Side-chain changes in a nanobody designed against dihydrofolate reductase

The target is dihydrofolate reductase from Bacteroidota, the enzyme that reduces dihydrofolate to tetrahydrofolate. The site considered here consists mostly of loops, bordered by parts of helices and strands.

Target sequence: MKNLSIIVAFANDQAIGFKGTMPWHLSEDLKHFKEVTFGQPVIMGRRTWESLPRRPLPGRLNIVVSATMHDVKGCVVVASPAEAVSLCPEESQPFVIGGGALYRHFLPLVNNLYITRIYEDVEADTWFPEVDFAQWNLTSHRKFLNPEGLDYAFQIFERKINEL

Starting nanobody sequence: QVQLQESGGGLVQPGGSLRLSCAASGSIFSLYSMGWYRQAPGKQRELVAAINTDGGTDYADSVKGRFTISRDNAKNTVYLQMNSLKPEDTAVYYCTAINNREAAQYWGQGTQVTVSS

Modelled complex:
Amino acid sequence: MKNLSIIVAFANDQAIGFKGTMPWHLSEDLKHFKEVTFGQPVIMGRRTWESLPRRPLPGRLNIVVSATMHDVKGCVVVASPAEAVSLCPEESQPFVIGGGALYRHFLPLVNNLYITRIYEDVEADTWFPEVDFAQWNLTSHRKFLNPEGLDYAFQIFERKINEL
Amino acid sequence: QVQLQESGGGLVQPGGSLRLSCAASGSIFSLYSMGWYRQAPGKQRELVAAINTDGGTDYADSVKGRFTISRDNAKNTVYLQMNSLKPEDTAVYYCTAINNREAAQYWGQGTQVTVSS
């Protein structure tokens, strides 16, 4: 899938979670997430599905990778990441939206990373996998300061194309 | 299989209003999440508004406050009320229906909306 993408927000040290929640609050990222994913398939694990403020995310194909979920209204449950990708229309830009297990599986497979950098030290027990950024081109970098004084950035990375 | 037919498009002046309708046939409408996409010349198709089976809605930021999506399950119809129209709203508008349980998505043929003085 040529347009397969990850979208993630993380704090310093690539922190993404603490005790099942995000250890920051950034409403600007919620708006950004909607703008980026609106109208595209979203692929997630069970815990991410259960954490969504609205299920399903409207106007998007909601795909949950789980071996154990059954009879779930609002999403398509599949047993494997490969099956999740196979359900996405060829012309679409599917987004892997979490959690950590799916990020680890998909990171070697995706061609685009949509990263919100939150420049804050936080307590965490869950982190985004290490990224070899030498394999990636930074194609967009937009820095901001919100009204509460929090520095953040929206970044887009595209996987480097090997020359033949 | 669901068949979708849009109507209500046309030419309108800036600041004007249009109401798009999308009639669905061939399946149980109440099981579908519905949406409106648009595609302007030379641009990618973008989702404009969506409505879940429980009536929950969401909008693209560019139309929030000006457009309202609604559904009438008794008539198997979804509507897009478009107010305060701008030239940048000019596009072909497509109705879509998603059955997440079956991983199926259906599209209408589109209706042209042109906003020009």

Residues are numbered sequentially along each chain, not by an antibody numbering scheme. All structures and effects on binding are computed predictions, and none has been measured. Each trial makes one change to the nanobody and is compared with the baseline, the best design up to that point. The first baseline is the starting nanobody, for which no reliable binding arrangement is predicted.

In trial 1, Gly56 to Tyr in CDR2 makes predicted binding much stronger. The nanobody now has a defined position, with the new ring lying against the target's Arg54 and Pro58. An aromatic ring suits both proline and the long arginine side chain, and probably supplies a contact surface that glycine lacks. This design becomes the baseline.

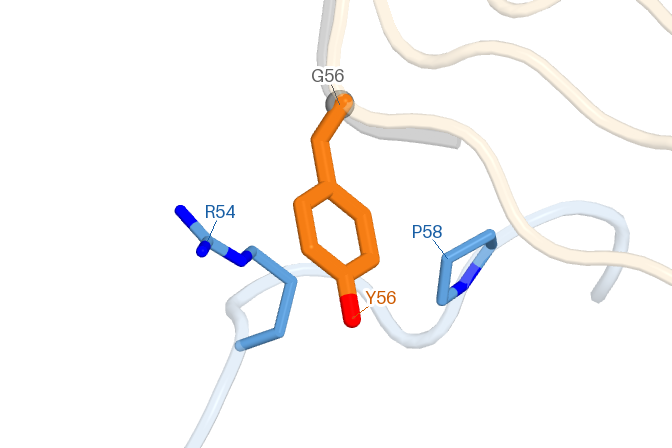
Gly56 to Tyr beside the target's Arg54 and Pro58, with the old side chain in gray, the new one in orange and target residues in blue. In every panel, a dashed line is a polar contact in that particular model; only those that persist from model to model count as bonds in the text.

Trial 2 changes Asp54 to Gly in CDR2, and predicted affinity falls. Neither residue holds a steady contact with the target, so direct contacts do not explain the loss. Elsewhere, the nanobody's Asp58 trades its salt bridge with the target's Lys34 for one with Arg60, and the nanobody's Ala60 leaves the target's Phe38. The more flexible glycine may let the loop shift. Asp54 is retained.

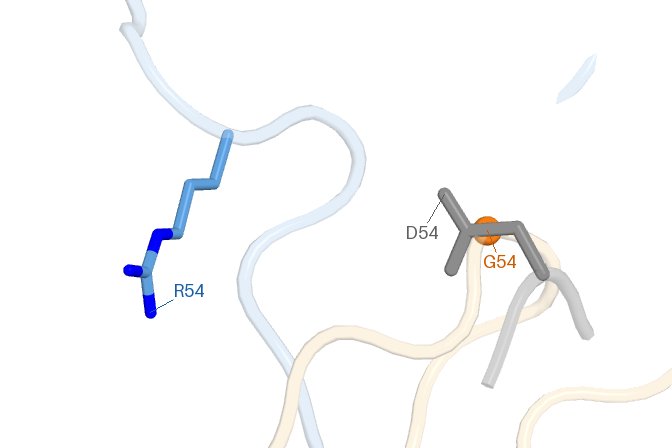
Asp54 to Gly, shown with the target's Arg54.

With Tyr56 to Trp in trial 3, the modelled interaction gets weaker. Tryptophan meets the same target residues as tyrosine, Arg54 and Pro58. The larger ring finds no new partner and may fit less well, though the contacts leave the cause open. Tyrosine stays.

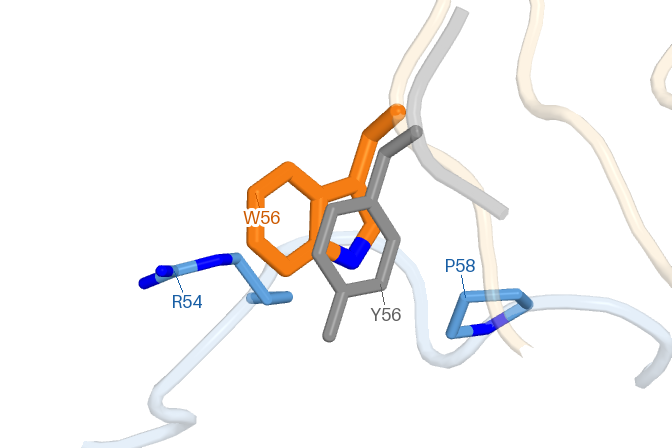
Tyr56 to Trp next to the target's Arg54 and Pro58.

Trial 4 changes Gln105 to Tyr in CDR3, and predicted affinity rises sharply. Glutamine makes no lasting contact, whereas tyrosine rests against the target's Leu61 and Pro89, nonpolar residues that suit an aromatic ring. The nanobody's Ala103 also gains contact with the target's Leu61, and its Ala50 with Phe38, suggesting that the whole interface seats more closely. Tyr105 joins the baseline.

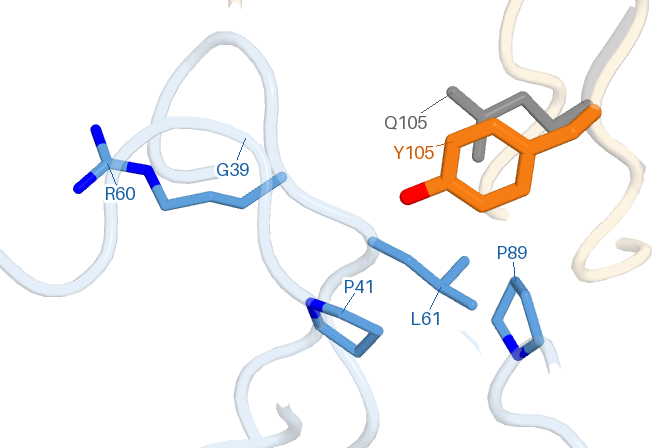
Gln105 to Tyr among the target's Gly39, Pro41, Arg60, Leu61 and Pro89.

In trial 5, Asp58 to Leu in CDR2 leaves predicted binding much weaker. The aspartate lies against the target's Lys34, Phe38 and Pro58 and forms a salt bridge with Lys34. With leucine, the nanobody can no longer be placed reliably. Although leucine might seem suited to phenylalanine and proline, the negative charge appears to matter more here, and Asp58 is kept.

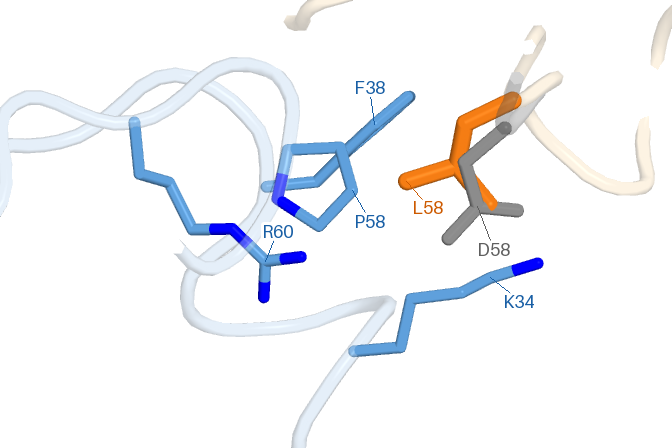
Asp58 to Leu with the target's Lys34, Phe38, Pro58 and Arg60.

Trial 6 changes Ile98 to Leu in CDR3, and the modelled interaction gets stronger. Isoleucine only grazes the target's Gly59, Arg60 and Leu61, while leucine makes firm contact with Leu61. The two side chains are isomers, so the gain probably comes from shape: branching one carbon farther from the backbone may bring the methyl groups within better reach of the target. Leu98 is carried forward.

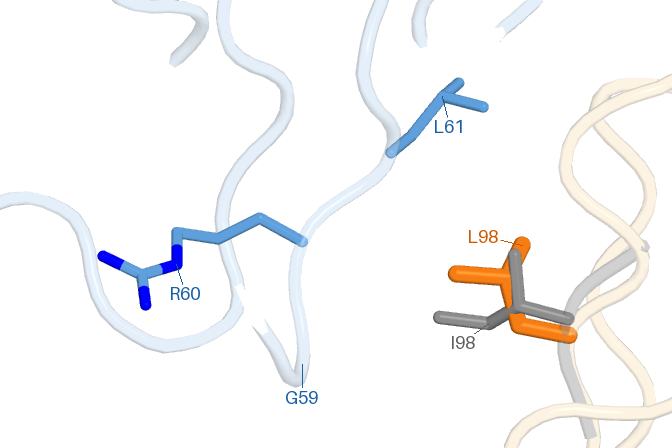
Ile98 to Leu beside the target's Gly59, Arg60 and Leu61.

After Tyr59 to Ser in CDR2, in trial 7, predicted affinity is essentially unchanged. Both residues hydrogen-bond to the target's Lys34 through their own backbone, which probably explains why the ring is dispensable. The nanobody's Ala50 loses contact with the target's Phe38, at no evident cost. The baseline keeps Tyr59.

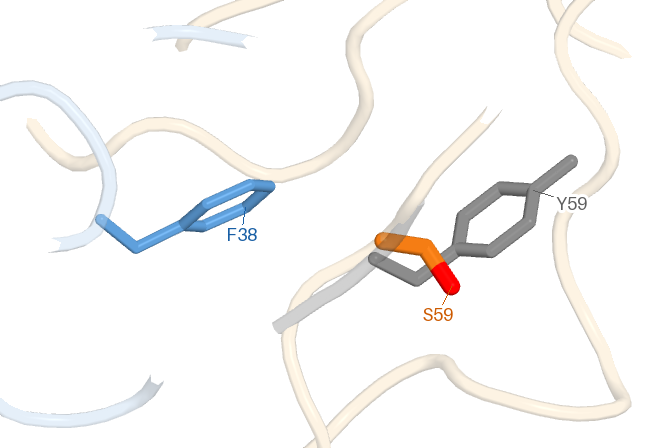
Tyr59 to Ser, shown with the target's Phe38.

Trial 8 changes Ala103 to Val in CDR3, and predicted affinity falls steeply. Alanine sits against the target's Leu61 and Leu87, and the valine variant has no dependable docking position. Valine is also nonpolar, so the likely difficulty is a lack of room for its two extra methyl groups. Ala103 remains.

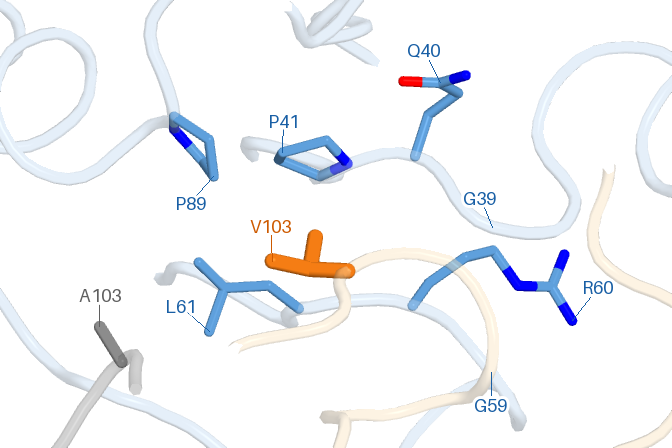
Ala103 to Val, overlaid on the baseline's pose, near target residues including Pro41, Arg60, Leu61 and Pro89.

In trial 9, Tyr56 to Gly restores the starting residue, and predicted binding is weaker. Glycine only brushes the target's Arg54 and Pro58, which the ring had covered. The nanobody's framework Tyr37 also loses its hydrogen bond to the backbone of the target's Gly39, while its Asp58 gains a salt bridge with the target's Arg60. The ring evidently still contributes with Tyr105 and Leu98 in place, and it is retained.

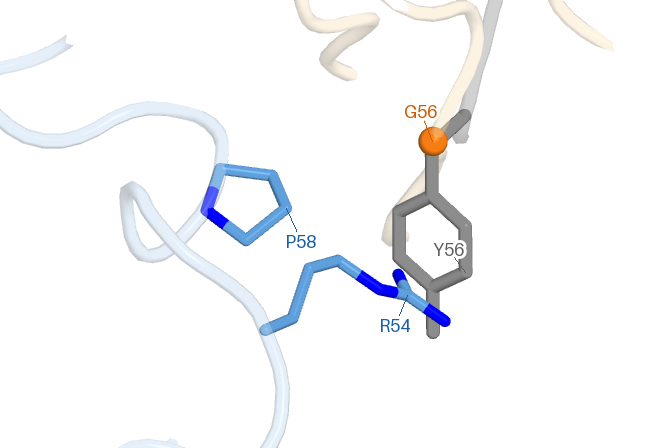
Tyr56 to Gly beside the target's Arg54 and Pro58.

Trial 10 changes Asn52 to Asp in CDR2, and the modelled interaction weakens. Asparagine hydrogen-bonds to the backbone of the target's Pro56 and touches Pro56 and Pro58. Aspartate gives up these contacts for a salt bridge with the target's Arg54, and the nanobody's Ala50 loses the target's Phe38 and Pro58. The carboxylate cannot donate a hydrogen bond to the proline carbonyl as the amide can, and the new salt bridge apparently does not compensate. Asn52 stays.

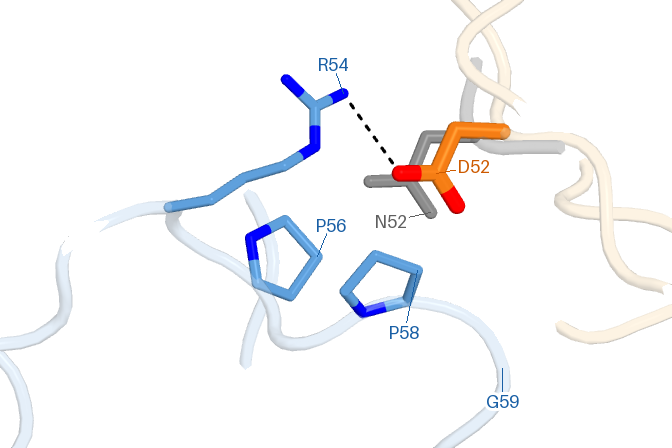
Asn52 to Asp with the target's Arg54, Pro56, Pro58 and Gly59.

With Asn52 to Lys in trial 11, predicted binding is far weaker. The asparagine's fit against the target's Pro56 and Pro58 gives way to an uncertain complex. Lysine can donate hydrogen bonds, but it is probably too long for this spot, and it brings a positive charge near the target's Arg54. The change is discarded.

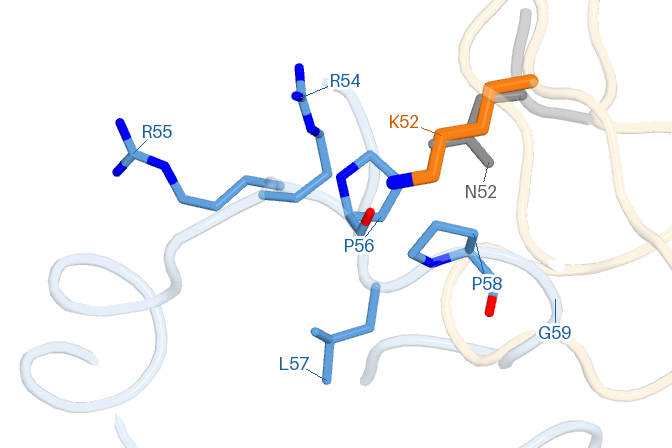
Asn52 to Lys, overlaid on the baseline's pose, beside the target's loop from Arg54 to Gly59.

Trial 12 changes Asn52 to Trp, and predicted affinity drops heavily. Here too no reliable arrangement emerges, and the bulky ring probably cannot fit where asparagine meets the target's Pro56 and Pro58. Together, the three substitutions suggest that this position needs a compact, neutral hydrogen-bond donor. The baseline is unchanged.

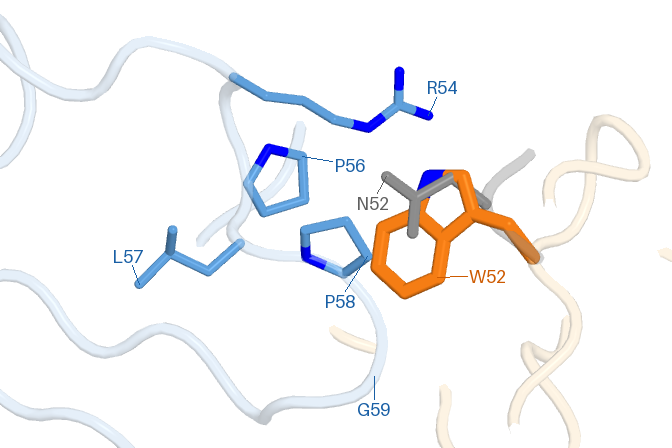
Asn52 to Trp with the target's Arg54, Pro56, Leu57, Pro58 and Gly59.

In trial 13, Tyr56 to Glu makes the modelled interaction much weaker. Despite its opposite charge, glutamate forms no salt bridge with the target's Arg54, making only marginal contact with it and none with Pro58. The nanobody's Ala50 also loses the target's Pro58, and its Asn100 loses Leu61. Taken with the glycine and tryptophan variants, this suggests that the patch prefers a ring of moderate size, and that a poorly paired charge costs more than having no side chain. Tyr56 is kept.

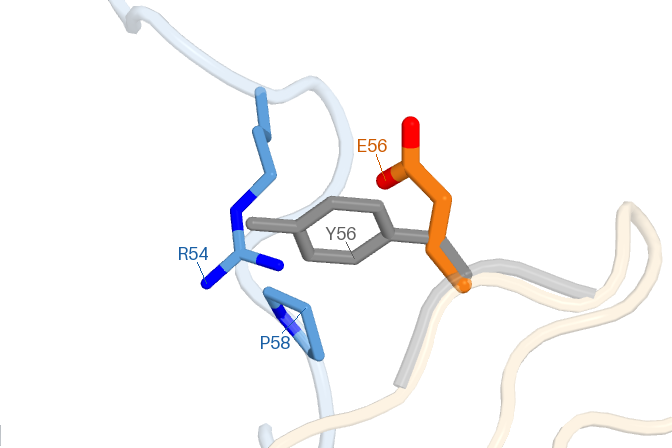
Tyr56 to Glu next to the target's Arg54 and Pro58.

Trial 14 changes Tyr105 to Ser, and predicted binding is much weaker. Without the ring against the target's Leu61 and Pro89, the nanobody's placement becomes uncertain. Serine keeps a hydroxyl but, like the original glutamine, offers little nonpolar surface, so the ring is probably what counts. Tyr105 remains.

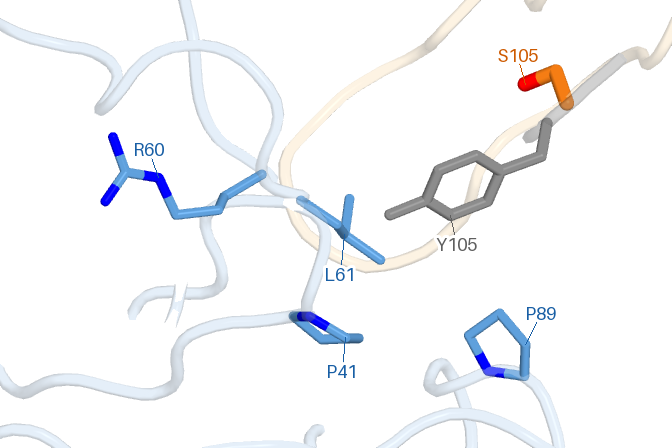
Tyr105 to Ser, overlaid on the baseline's pose, with the target's Pro41, Arg60, Leu61 and Pro89.

After Ala50 to Asn in CDR2, in trial 15, predicted affinity falls a long way. Alanine touches the target's Phe38 and Pro58, whereas asparagine meets Gly59 instead. The nanobody's Asn52 loses its hydrogen bond to the target's Pro56 and its contact with Pro58, and the nanobody's Asp58 fits less closely against Lys34. The nanobody's Tyr37 and Asn100 gain contacts with the target's Gly39 and Arg60, respectively, but these do not seem to offset the displacement of CDR2. Ala50 is retained.

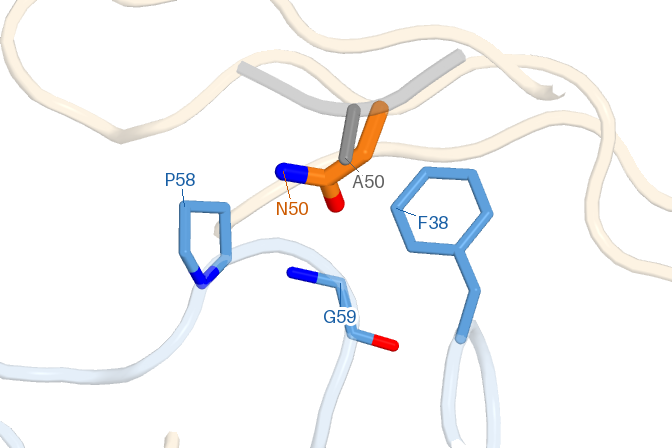
Ala50 to Asn beside the target's Phe38, Pro58 and Gly59.

Trial 16 changes Ala103 to Ser, and the modelled interaction gets far weaker. Serine touches the same target residues, Leu61 and Leu87, so lost contacts do not account for the result. A plausible cause is the cost of burying a hydroxyl against leucines that cannot hydrogen-bond with it. Alongside the valine result, this points to a position that must be both small and nonpolar, and alanine stays.

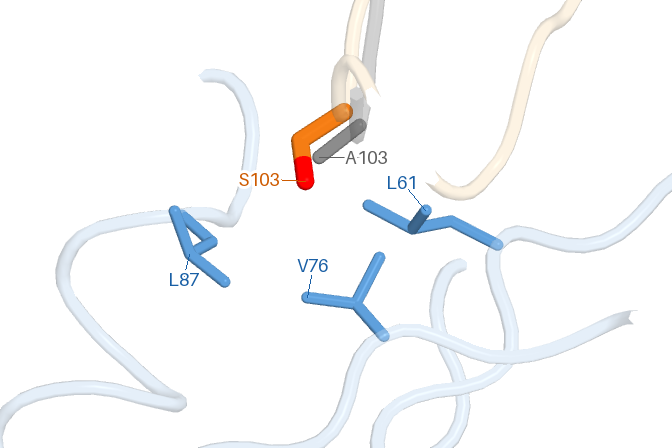
Ala103 to Ser with the target's Leu61, Val76 and Leu87.

In trial 17, Asn100 to Gln in CDR3 raises predicted affinity. Asparagine touches the target's Leu61, Gly74 and Cys75 and hydrogen-bonds to the backbone of Asn62. Glutamine keeps the Gly74 contact and the Asn62 bond, exchanges Leu61 and Cys75 for Pro56, and adds a hydrogen bond to the backbone of the target's Arg60. Its own backbone now bonds with that of the target's Val76, a residue that the nanobody's Ala103 also comes to touch. One extra methylene apparently lets the amide reach two backbone partners. This design becomes the baseline.

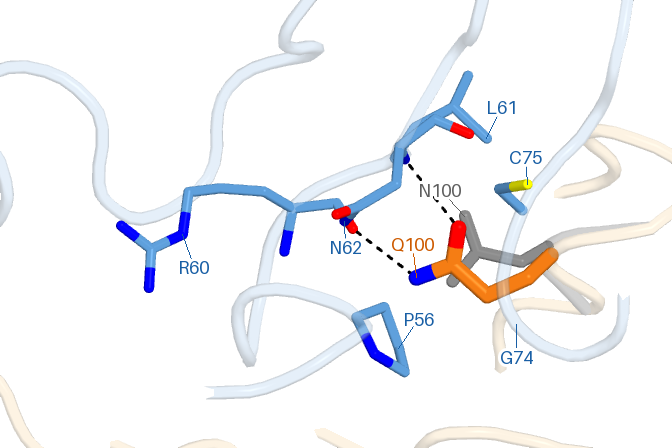
Asn100 to Gln among the target's Pro56, Arg60, Leu61, Asn62, Gly74 and Cys75.

Trial 18 changes Ala50 to Gln, and predicted binding is much weaker. Glutamine keeps alanine's contacts with the target's Phe38 and Pro58 and adds Gly59, including a hydrogen bond to its backbone. However, the nanobody's Asn52 again loses its bond to the target's Pro56, and both Asn52 and Asp58 of the nanobody lose the target's Pro58. As with asparagine, the larger side chain seems to gain contacts at its neighbors' expense. Ala50 is kept.

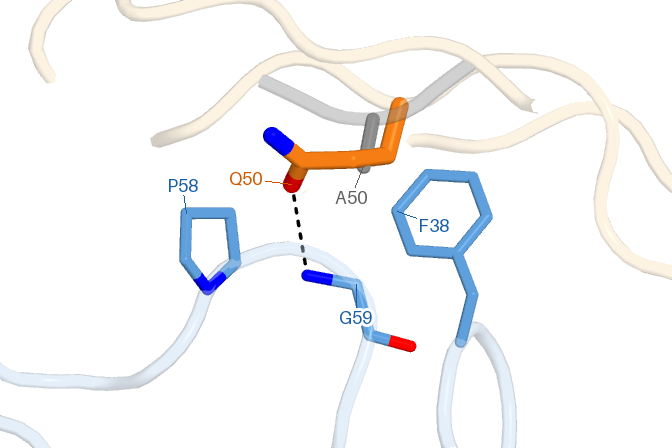
Ala50 to Gln beside the target's Phe38, Pro58 and Gly59.

The best design overall is that of trial 17, which carries Gly56 to Tyr, Ile98 to Leu, Asn100 to Gln and Gln105 to Tyr. Its predicted binding is far stronger than that of the starting nanobody, and its interface is modelled with confidence.

Final nanobody sequence: QVQLQESGGGLVQPGGSLRLSCAASGSIFSLYSMGWYRQAPGKQRELVAAINTDGYTDYADSVKGRFTISRDNAKNTVYLQMNSLKPEDTAVYYCTALNQREAAYYWGQGTQVTVSS

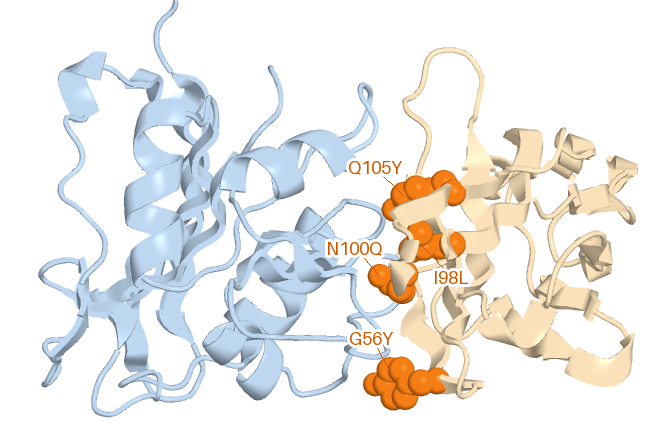
The whole final complex, with the target in pale blue, the nanobody in pale orange and the side chains that differ from the start as orange spheres.

Several unchanged residues complete this interface. In the framework, Tyr37 hydrogen-bonds to the backbone of the target's Gly39, Leu47 and Ala60 lie against its Phe38, and Asp61 forms salt bridges with its Lys31 and Lys34. The nanobody's Asp54 now pairs with the target's Arg54, and its Arg101 with the target's Asp71. Two like-charge pairs remain untested: the nanobody's Asp61 near the target's Glu35, and its Lys64 near the target's Lys34.

For this target, the predictions favor a binder that covers two largely nonpolar patches and hydrogen-bonds to nearby backbone. Around the target's Phe38 and Pro58, they favor tyrosine at nanobody position 56, a small alanine at 50, asparagine at 52 to bond with the target's Pro56, and aspartate at 58 to pair with its Lys34. Aspartate is also preferred to glycine at nanobody position 54, whereas position 59 tolerates the loss of its ring. Around the target's Leu61, they favor leucine at nanobody position 98, alanine at 103 and tyrosine at 105, with glutamine at 100 reaching the target's backbone. They disfavor larger or more polar residues at the two alanines, charge or bulk at 52, loss of the negative charge at 58, and replacement of the tyrosine at 56 or 105, even where the substitute offers a new salt bridge or hydrogen bond.